Student: The target is the effector-binding domain of a putative transcriptional regulator from Filomicrobium, with this sequence: MSYVIEVVTLEAQPALSVRFRARPEDLGRKFLELLPQVLDVTESQNGEMAGAPFARYLDVAGPELEVEVGLPLTTTLEGNGQVLSKPLPGGPAVMTWHIGHYEELGKAHAALAEWVSTNQREVAGGPWEIYFSDPSDDDDPKGWRTQVVLPLIPEIKAT
The binder is a 78-residue minibinder, which starts as: SEEELREWLEEFKEKAESSPRASQRLIVYRFLRRPFAMILDEDDDASKRHGRDIIEAIFLLDRAQSDSRRRRRSDDRR

A model of the two together, with the target as the first chain:
Amino acid sequence: MSYVIEVVTLEAQPALSVRFRARPEDLGRKFLELLPQVLDVTESQNGEMAGAPFARYLDVAGPELEVEVGLPLTTTLEGNGQVLSKPLPGGPAVMTWHIGHYEELGKAHAALAEWVSTNQREVAGGPWEIYFSDPSDDDDPKGWRTQVVLPLIPEIKAT
Amino acid sequence: SEEELREWLEEFKEKAESSPRASQRLIVYRFLRRPFAMILDEDDDASKRHGRDIIEAIFLLDRAQSDSRRRRRSDDRR
Repeated sequence: MSYVIEVVTLEAQPALSVRFRARPEDLGRKFLELLPQVLDVTESQNGEMAGAPFARYLDVAGPELEVEVGLPLTTTLEGNGQVLSKPLPGGPAVMTWHIGHYEELGKAHAALAEWVSTNQREVAGGPWEIYFSDPSDDDDPKGWRTQVVLPLIPEIKAT
Repeated sequence: SEEELREWLEEFKEKAESSPRASQRLIVYRFLRRPFAMILDEDDDASKRHGRDIIEAIFLLDRAQSDSRRRRRSDDRR
């Protein structure tokens, strides 16, 4: 399956998140444990989500991944000792959509990495995944929509 | 335990449906069903598969980023 890659310029996205380390097989349990805490902190300040939940992968070199799981917000809110108030970065990025179960999500990341290499760009930081849902038809994994975003270092252009 | 997680998720759903902010709580609930369902899938170790897919994708990204940095450092040395 081929991925349609979009080059965009993002606005910085206010967000609350929790940073944690976990083995890959434990990510699901961590999402179940931590994302509700982010939601509680959001609602305690009368905050509003600006979109779907996200996970950002900051470090994958070792046996545990370093991850931030969070919620995008319409405005900046205060964190606490565990919940971080930190935007998803703005600036140039490439992104693509993955449709279906997470089993082949690695192919979406590979497509972005190949694009970056082919276009001789440099990655600015860790990628994030945004997990969209449809209230009317979200029980079938074949319909799951995941947006994958890879932030880029701005190009330095010679005239 | 699995039974405790199932009861927790159902309670989360019920509280979300009765909340004045039902809309955003239900968005979070719909996402959380996915990792929970993958943990419970007896024919597919969905939790392991989810994690493996993320690792494979991020390892590919990490290699591409490392290669790009090495190429740029080599270019910058004069």
What does the binding site look like?

Tutor: It mixes greasy and acidic surface. One target helix offers Leu32, Leu35, Pro36 and Leu39, then the acids Asp40 and Glu43. Nearby lie the aromatics Tyr57, Tyr102 and Tyr131, and a loop rich in aspartate, from Asp134 to Asp139. The binder covers this mainly with its helices 2 and 3. Every structure and every outcome we discuss is a computer prediction, not a laboratory measurement.

Student: Take Phe12His/Arg33Glu/Ile55Val first. In the starting design, Phe12 in helix 1 packs on the target's Pro36, Arg33 in helix 2 pairs with its Asp139, and Ile55 in helix 3 sits against its Pro24 and Leu65. What happens?

Tutor: Computed binding goes down, so the starting design remains the incumbent. The variant's pose is too uncertain to read new contacts. Arg33Glu probably hurts, since it sets a negative charge facing an acidic loop, but the three mutations can't be separated.

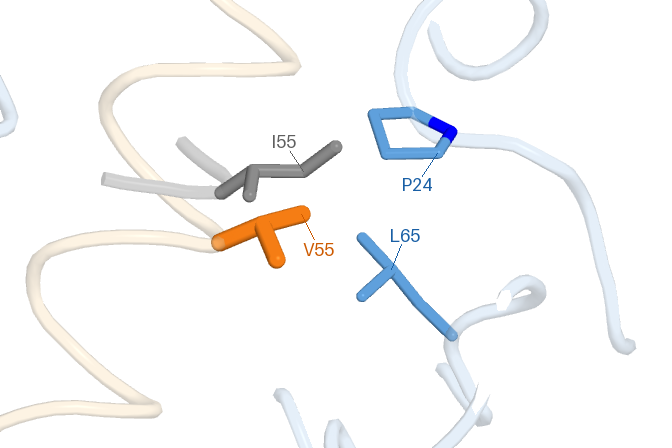
Close-up of Ile55Val with the target's Pro24 and Leu65; the old side chain is gray, the new one orange and the target's residues blue. The close-ups each come from a single predicted structure, whose polar contacts are dashed; the description keeps to bonds found in a majority of the models.

Student: Next is Arg21Val/Leu60Thr/Leu61Ala. Arg21, in a loop, lies on the target's Glu43 and Asn46 and hydrogen-bonds to the backbone of Asn46 and Gly47. In helix 3, Leu60 touches Ala110, and Leu61 touches Pro127 and Leu150.

Tutor: The prediction is again a drop, and the incumbent stays. No reliable pose shows what the new residues do. A plausible reason is lost greasy contact, as Leu61Ala shrinks a side chain that fills space between target residues, though any of the three could be responsible.

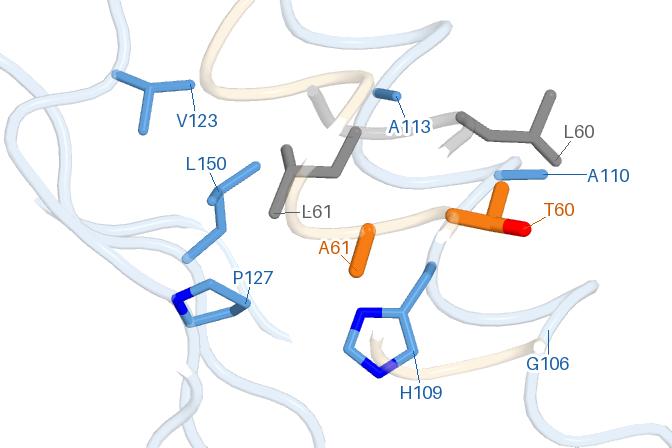
Close-up of Leu61Ala and Leu60Thr, laid onto the earlier design's pose, with the target's Gly106, His109, Ala110, Ala113, Val123, Pro127 and Leu150.

Student: What about Arg71Leu alone? Arg71 is in helix 4 and has no steady contact with the target.

Tutor: Computed binding stays about level, and the mutation is not carried forward. Leu71 finds no steady contact either, which probably explains the flat result: the position seems to face away from the target.

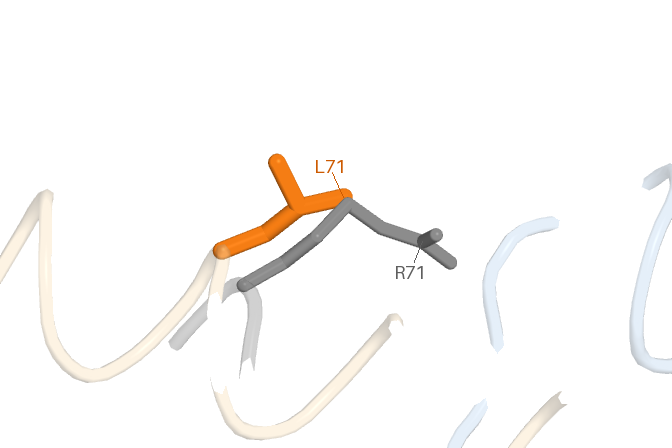
Close-up of Arg71Leu, with the old binder laid onto the new pose; no target residue is close enough to be drawn.

Student: And Arg72Trp, one position along? Arg72 forms a salt bridge with the target's Glu122 and hydrogen-bonds to the backbone of Gln120.

Tutor: Little changes here too, and the incumbent is kept. Trp72 only grazes the target's Leu58, while Arg21 gains a hydrogen bond to Asn46. Perhaps the lost salt bridge, at the edge of the interface, was worth little.

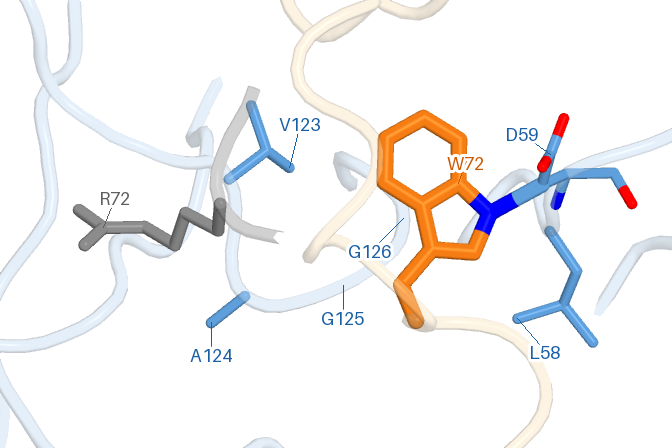
Close-up of Arg72Trp, with the old binder laid onto the new pose, and the target's Leu58, Asp59, Val123, Ala124, Gly125 and Gly126.

Student: Now three in helix 2: Ile27Val/Phe31Tyr/Arg34Leu. Ile27 packs on the target's Met49. Phe31 sits among its Phe31, Leu35, Pro53 and Tyr131. Arg34 lies on Tyr102 and Trp144 and hydrogen-bonds to the backbone of Phe132.

Tutor: Computed binding goes down, and the variant is dropped. Its pose is unclear, so the new contacts are unknown. Arg34Leu gives up a charge and a hydrogen bond beside an acidic loop, which may be part of the cause.

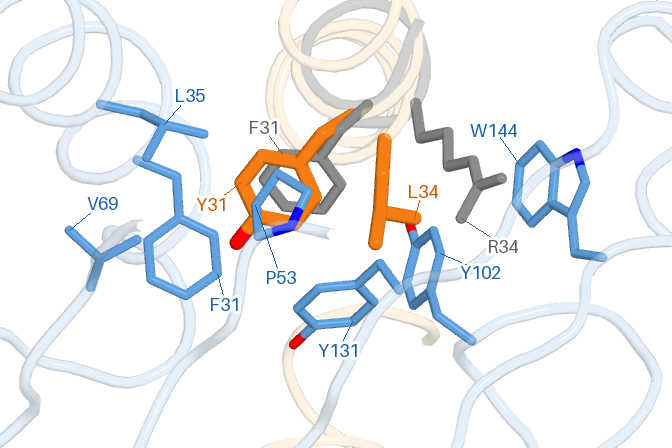
Close-up of Phe31Tyr and Arg34Leu with the target's Phe31, Leu35, Pro53, Val69, Tyr102, Tyr131 and Trp144.

Student: Helix 2 again, with Arg25Lys/Arg30Gly/Leu32His. Arg25 packs on the target's Leu39 and pairs with its Asp40 and Glu43. Arg30 packs on Pro135 and hydrogen-bonds to Ser133. Leu32 meets Leu32, Leu35 and Pro36.

Tutor: This variant also falls below the incumbent, with no dependable pose to inspect. Leu32His likely costs something by putting a polar ring against a greasy patch, but its share can't be isolated.

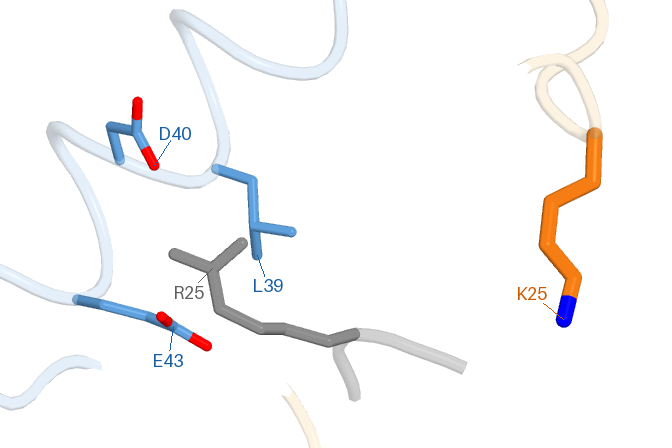
Close-up of Arg25Lys, laid onto the earlier design's pose, with the target's Leu39, Asp40 and Glu43.

Student: Then Pro35Met by itself. Pro35 is in helix 2 and touches only the target's Gly28.

Tutor: Computed binding goes up by a large margin, and this variant becomes the new incumbent. Met35 still touches Gly28 and now also reaches the target's Phe31, Leu32 and Tyr102. Its longer, flexible, greasy side chain probably fills space that proline leaves empty. As the only mutation, it can take the credit.

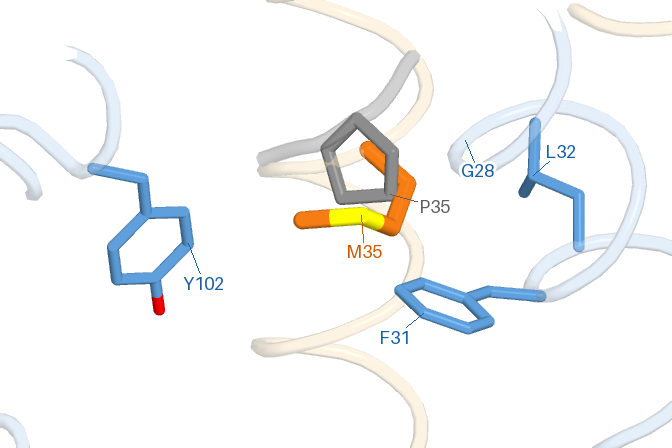
Close-up of Pro35Met with the target's Gly28, Phe31, Leu32 and Tyr102.

Student: On top of Met35, consider Ile27His/Arg30Leu/Asp44Lys. Ile27 now packs on the target's Met49 and Pro53, Arg30 holds Ser133 and Pro135, and the loop residue Asp44 just brushes Glu103.

Tutor: The prediction is a steep fall, and the incumbent stands. His27 swaps its packing for a hydrogen bond to Ser133. Leu30 rests on Ser133, Pro135 and Asp138 but can't hydrogen-bond. Lys44 ends up near the target's Arg29, and that repulsion may contribute.

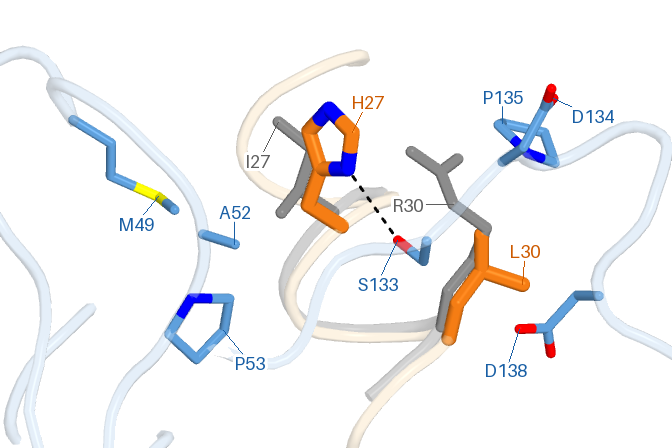
Close-up of Arg30Leu and Ile27His with the target's Met49, Ala52, Pro53, Ser133, Asp134, Pro135 and Asp138.

Student: How about Ala57Gly, in helix 3? Ala57 packs on the target's His109.

Tutor: Computed binding barely moves, so the incumbent keeps alanine. Gly57 has no steady contact, but neighboring Ile58 picks up the target's Pro127, which may offset the loss.

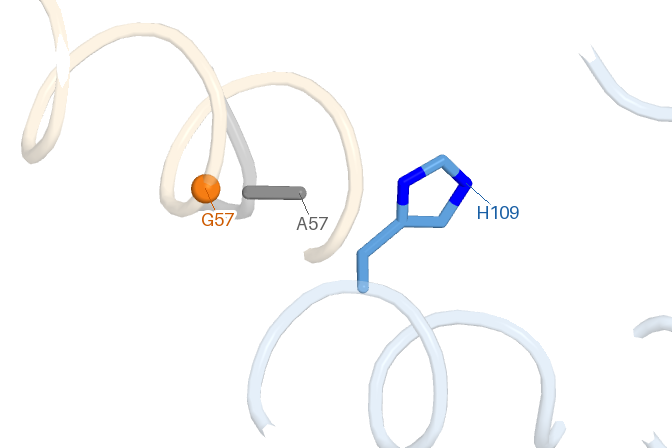
Close-up of Ala57Gly with the target's His109.

Student: Next comes His50Phe/Arg52His/Phe59Arg. The loop residue His50 packs on the target's Tyr102 and Leu105 and hydrogen-bonds to Glu129. In helix 3, Arg52 skims Pro24, and Phe59 has no steady contact.

Tutor: Computed binding goes up, and all three mutations are carried forward. Phe50 packs on the target's Leu27, Phe31, Tyr102 and Leu105. His52 packs on Pro24 and hydrogen-bonds to Glu25. Arg59 hydrogen-bonds to the backbone of Val60 and Gly62. An aromatic ring plausibly suits the greasy pocket around Phe50, but the gain belongs to the set.

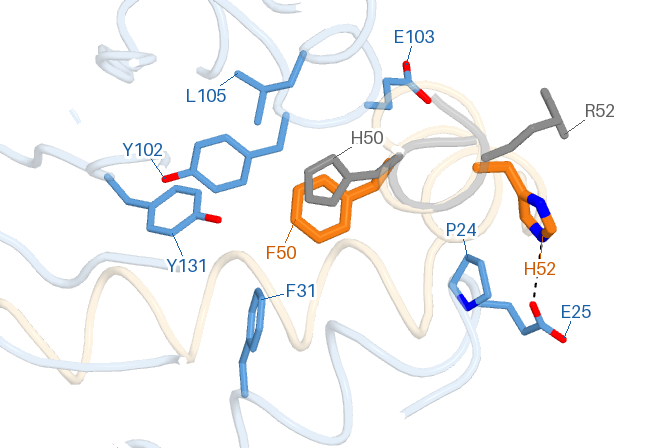
Close-up of His50Phe and Arg52His with the target's Pro24, Glu25, Phe31, Tyr102, Glu103, Leu105 and Tyr131.

Student: From there, Ile54Thr/Ser66Pro/Arg69Lys. Ile54 in helix 3 packs on the target's Tyr57, Leu105 and His109. Ser66, in a loop, has no steady contact, and Arg69 in helix 4 pairs with Glu122.

Tutor: Another rise, and this variant takes over as incumbent. Thr54 keeps Tyr57 and His109, loses Leu105 and gains a hydrogen bond to Glu129. Pro66 grazes Glu122, while Lys69 touches nothing steadily. The new hydrogen bond may help, though the three arrive together.

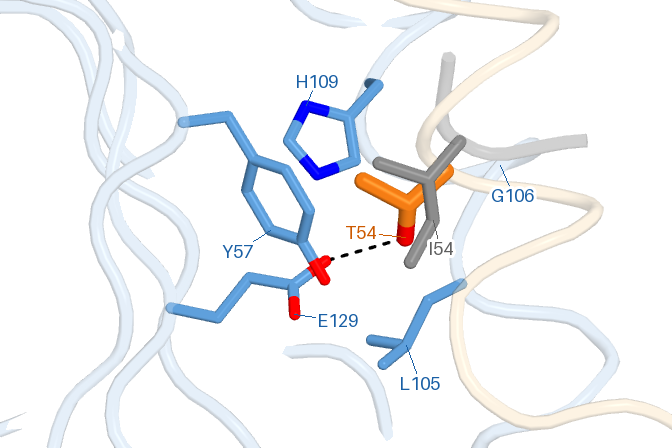
Close-up of Ile54Thr with the target's Tyr57, Leu105, Gly106, His109 and Glu129.

Student: What of Phe31Pro/Arg34Lys/Asp62Phe? Binder Phe31 now also meets the target's Tyr102. Arg34 has added a hydrogen bond to Tyr102 and a salt bridge with Asp138. Asp62, in helix 3, only skims Val60.

Tutor: Computed binding goes down sharply, and the incumbent holds. Pro31 keeps the target's Pro53 and Tyr131 but loses its Phe31, Leu35 and Tyr102. Lys34 still packs on Tyr102 and Trp144 and pairs with Asp137, without the hydrogen bonds. Phe62 packs on Val123. Losing the aromatic ring at position 31 is a likely factor, not a proven one.

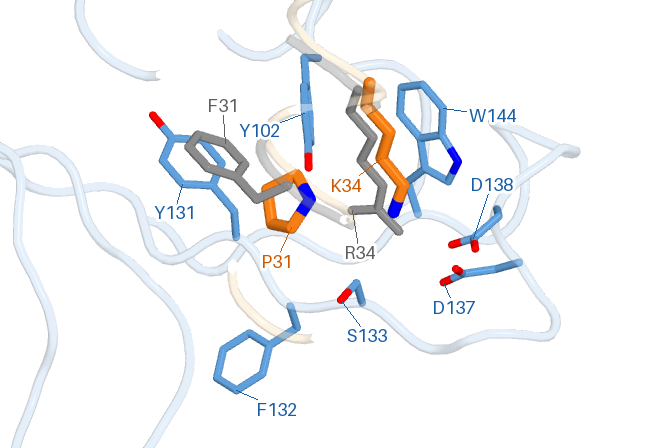
Close-up of Arg34Lys and Phe31Pro with the target's Tyr102, Tyr131, Phe132, Ser133, Asp137, Asp138 and Trp144.

Student: And Ile27Leu/Lys48Ile/Arg49Gln? Ile27 packs on the target's Met49, Lys48 brushes Glu103, and Arg49 lies on Pro24 and Glu25. The last two are loop residues.

Tutor: The variant does worse and is set aside. Leu27 shifts to the target's Ala52 and Pro53, losing Met49. Ile48 skims His101 and Glu103, and Gln49 keeps only Glu25. Trading two positive charges for neutral side chains near glutamates may weaken the fit.

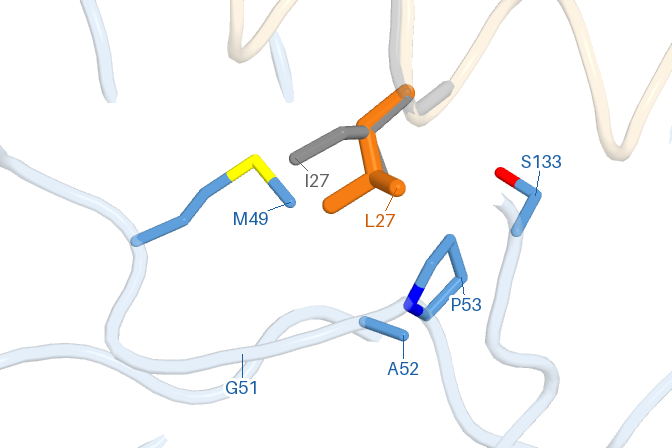
Close-up of Ile27Leu with the target's Met49, Gly51, Ala52, Pro53 and Ser133.

Student: Then Gln24Thr/Gln65Glu/Arg70Leu. Gln24, in helix 2, packs on the target's Met49 and hydrogen-bonds to Glu43 and to the backbone of Gly47 and Met49. Gln65, in a loop, packs on Val123 and bonds to its backbone. Arg70 in helix 4 also packs on Val123.

Tutor: Here computed binding goes down a long way, and nothing is carried forward. Thr24 keeps only the Met49 packing, and Leu70 makes just glancing contacts. Glu65 sits near the target's Glu122, where like charges probably repel.

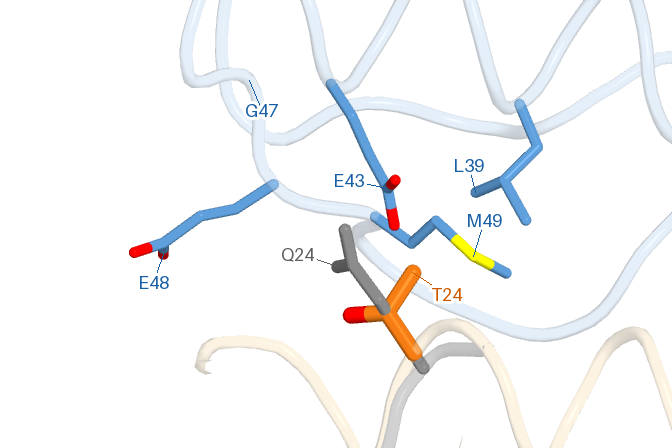
Close-up of Gln24Thr with the target's Leu39, Glu43, Gly47, Glu48 and Met49.

Student: Helix 2 once more: Arg25Leu/Arg30Lys/Arg33Lys. Arg25 packs on the target's Leu39 and pairs with Asp40 and Glu43. Arg30 holds Ser133, Pro135 and Asp138, and Arg33 pairs with Asp138 and Asp139.

Tutor: It loses ground, and the incumbent remains. Leu25 keeps the packing but not the salt bridges. Lys30 packs on Ser133, Pro135 and Asp139 and hydrogen-bonds to the backbone of Asp134 and Pro135. Lys33 has no steady contact. Fewer charge pairs with the target's acids would fit the decline.

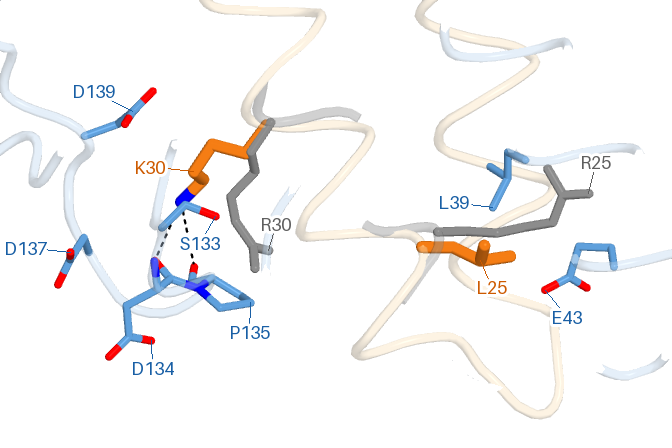
Close-up of Arg30Lys and Arg25Leu with the target's Leu39, Glu43, Ser133, Asp134, Pro135, Asp137 and Asp139.

Student: Ala57Gly returns, now on the current incumbent, where Ala57 packs on the target's Gly106. Does the new background matter?

Tutor: It seems to: this time computed binding goes down, and alanine stays. Gly57 only grazes Gly106, His109 and Ala110, and Thr54 loses its packing on His109. Glycine's missing methyl group may matter more here, but the contacts don't settle why the two backgrounds differ.

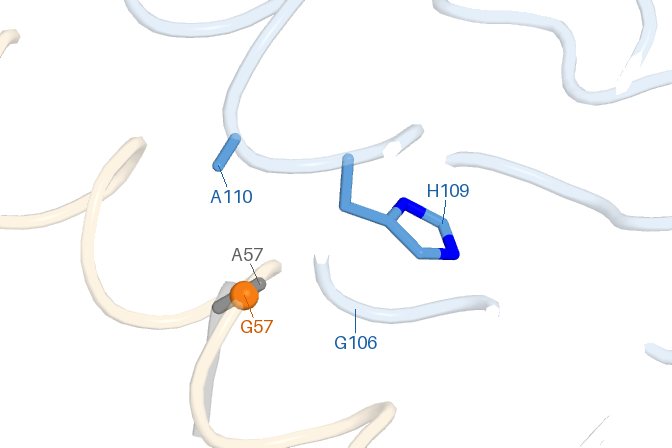
Close-up of Ala57Gly with the target's Gly106, His109 and Ala110.

Student: So which design finishes best?

Tutor: The one that adds Ile54Thr/Ser66Pro/Arg69Lys to the earlier gains. Its predicted binding is far better than the starting design's, though whether it binds in reality is unknown. Its sequence is: SEEELREWLEEFKEKAESSPRASQRLIVYRFLRRMFAMILDEDDDASKRFGHDTIEAIRLLDRAQPDSKRRRRSDDRR

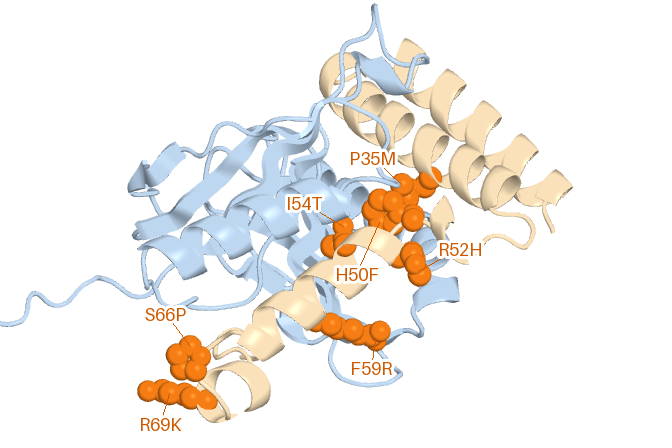
The whole final complex, with the target pale blue, the binder pale orange and the side chains that differ from the start shown as orange spheres.

Student: What does this target want from a binder?

Tutor: The predictions favor a greasy core edged with positive charge. The clearest lesson is position 35, where a long, flexible, greasy side chain beats proline on its own. Around it, keep Phe31 aromatic and Leu32 greasy, and keep Ile27 against the target's Met49; every variant changing these does worse, though always alongside other mutations. Phe50 and Thr54 come with gains, also in company.

For the acids, the predictions favor arginine at 25, 30, 33 and 34. Even lysine appears only in losing variants there, so charge alone may not be enough. Gln24 and Gln65 look worth keeping for their hydrogen bonds. Keep Ala57 too, since glycine brings no gain in either background.

Avoid negative charge facing the target's acids, positive charge near its Arg29, and polar or shrunken side chains in the greasy core. Positions 71 and 72 matter little when changed alone, so effort is better spent on helices 2 and 3.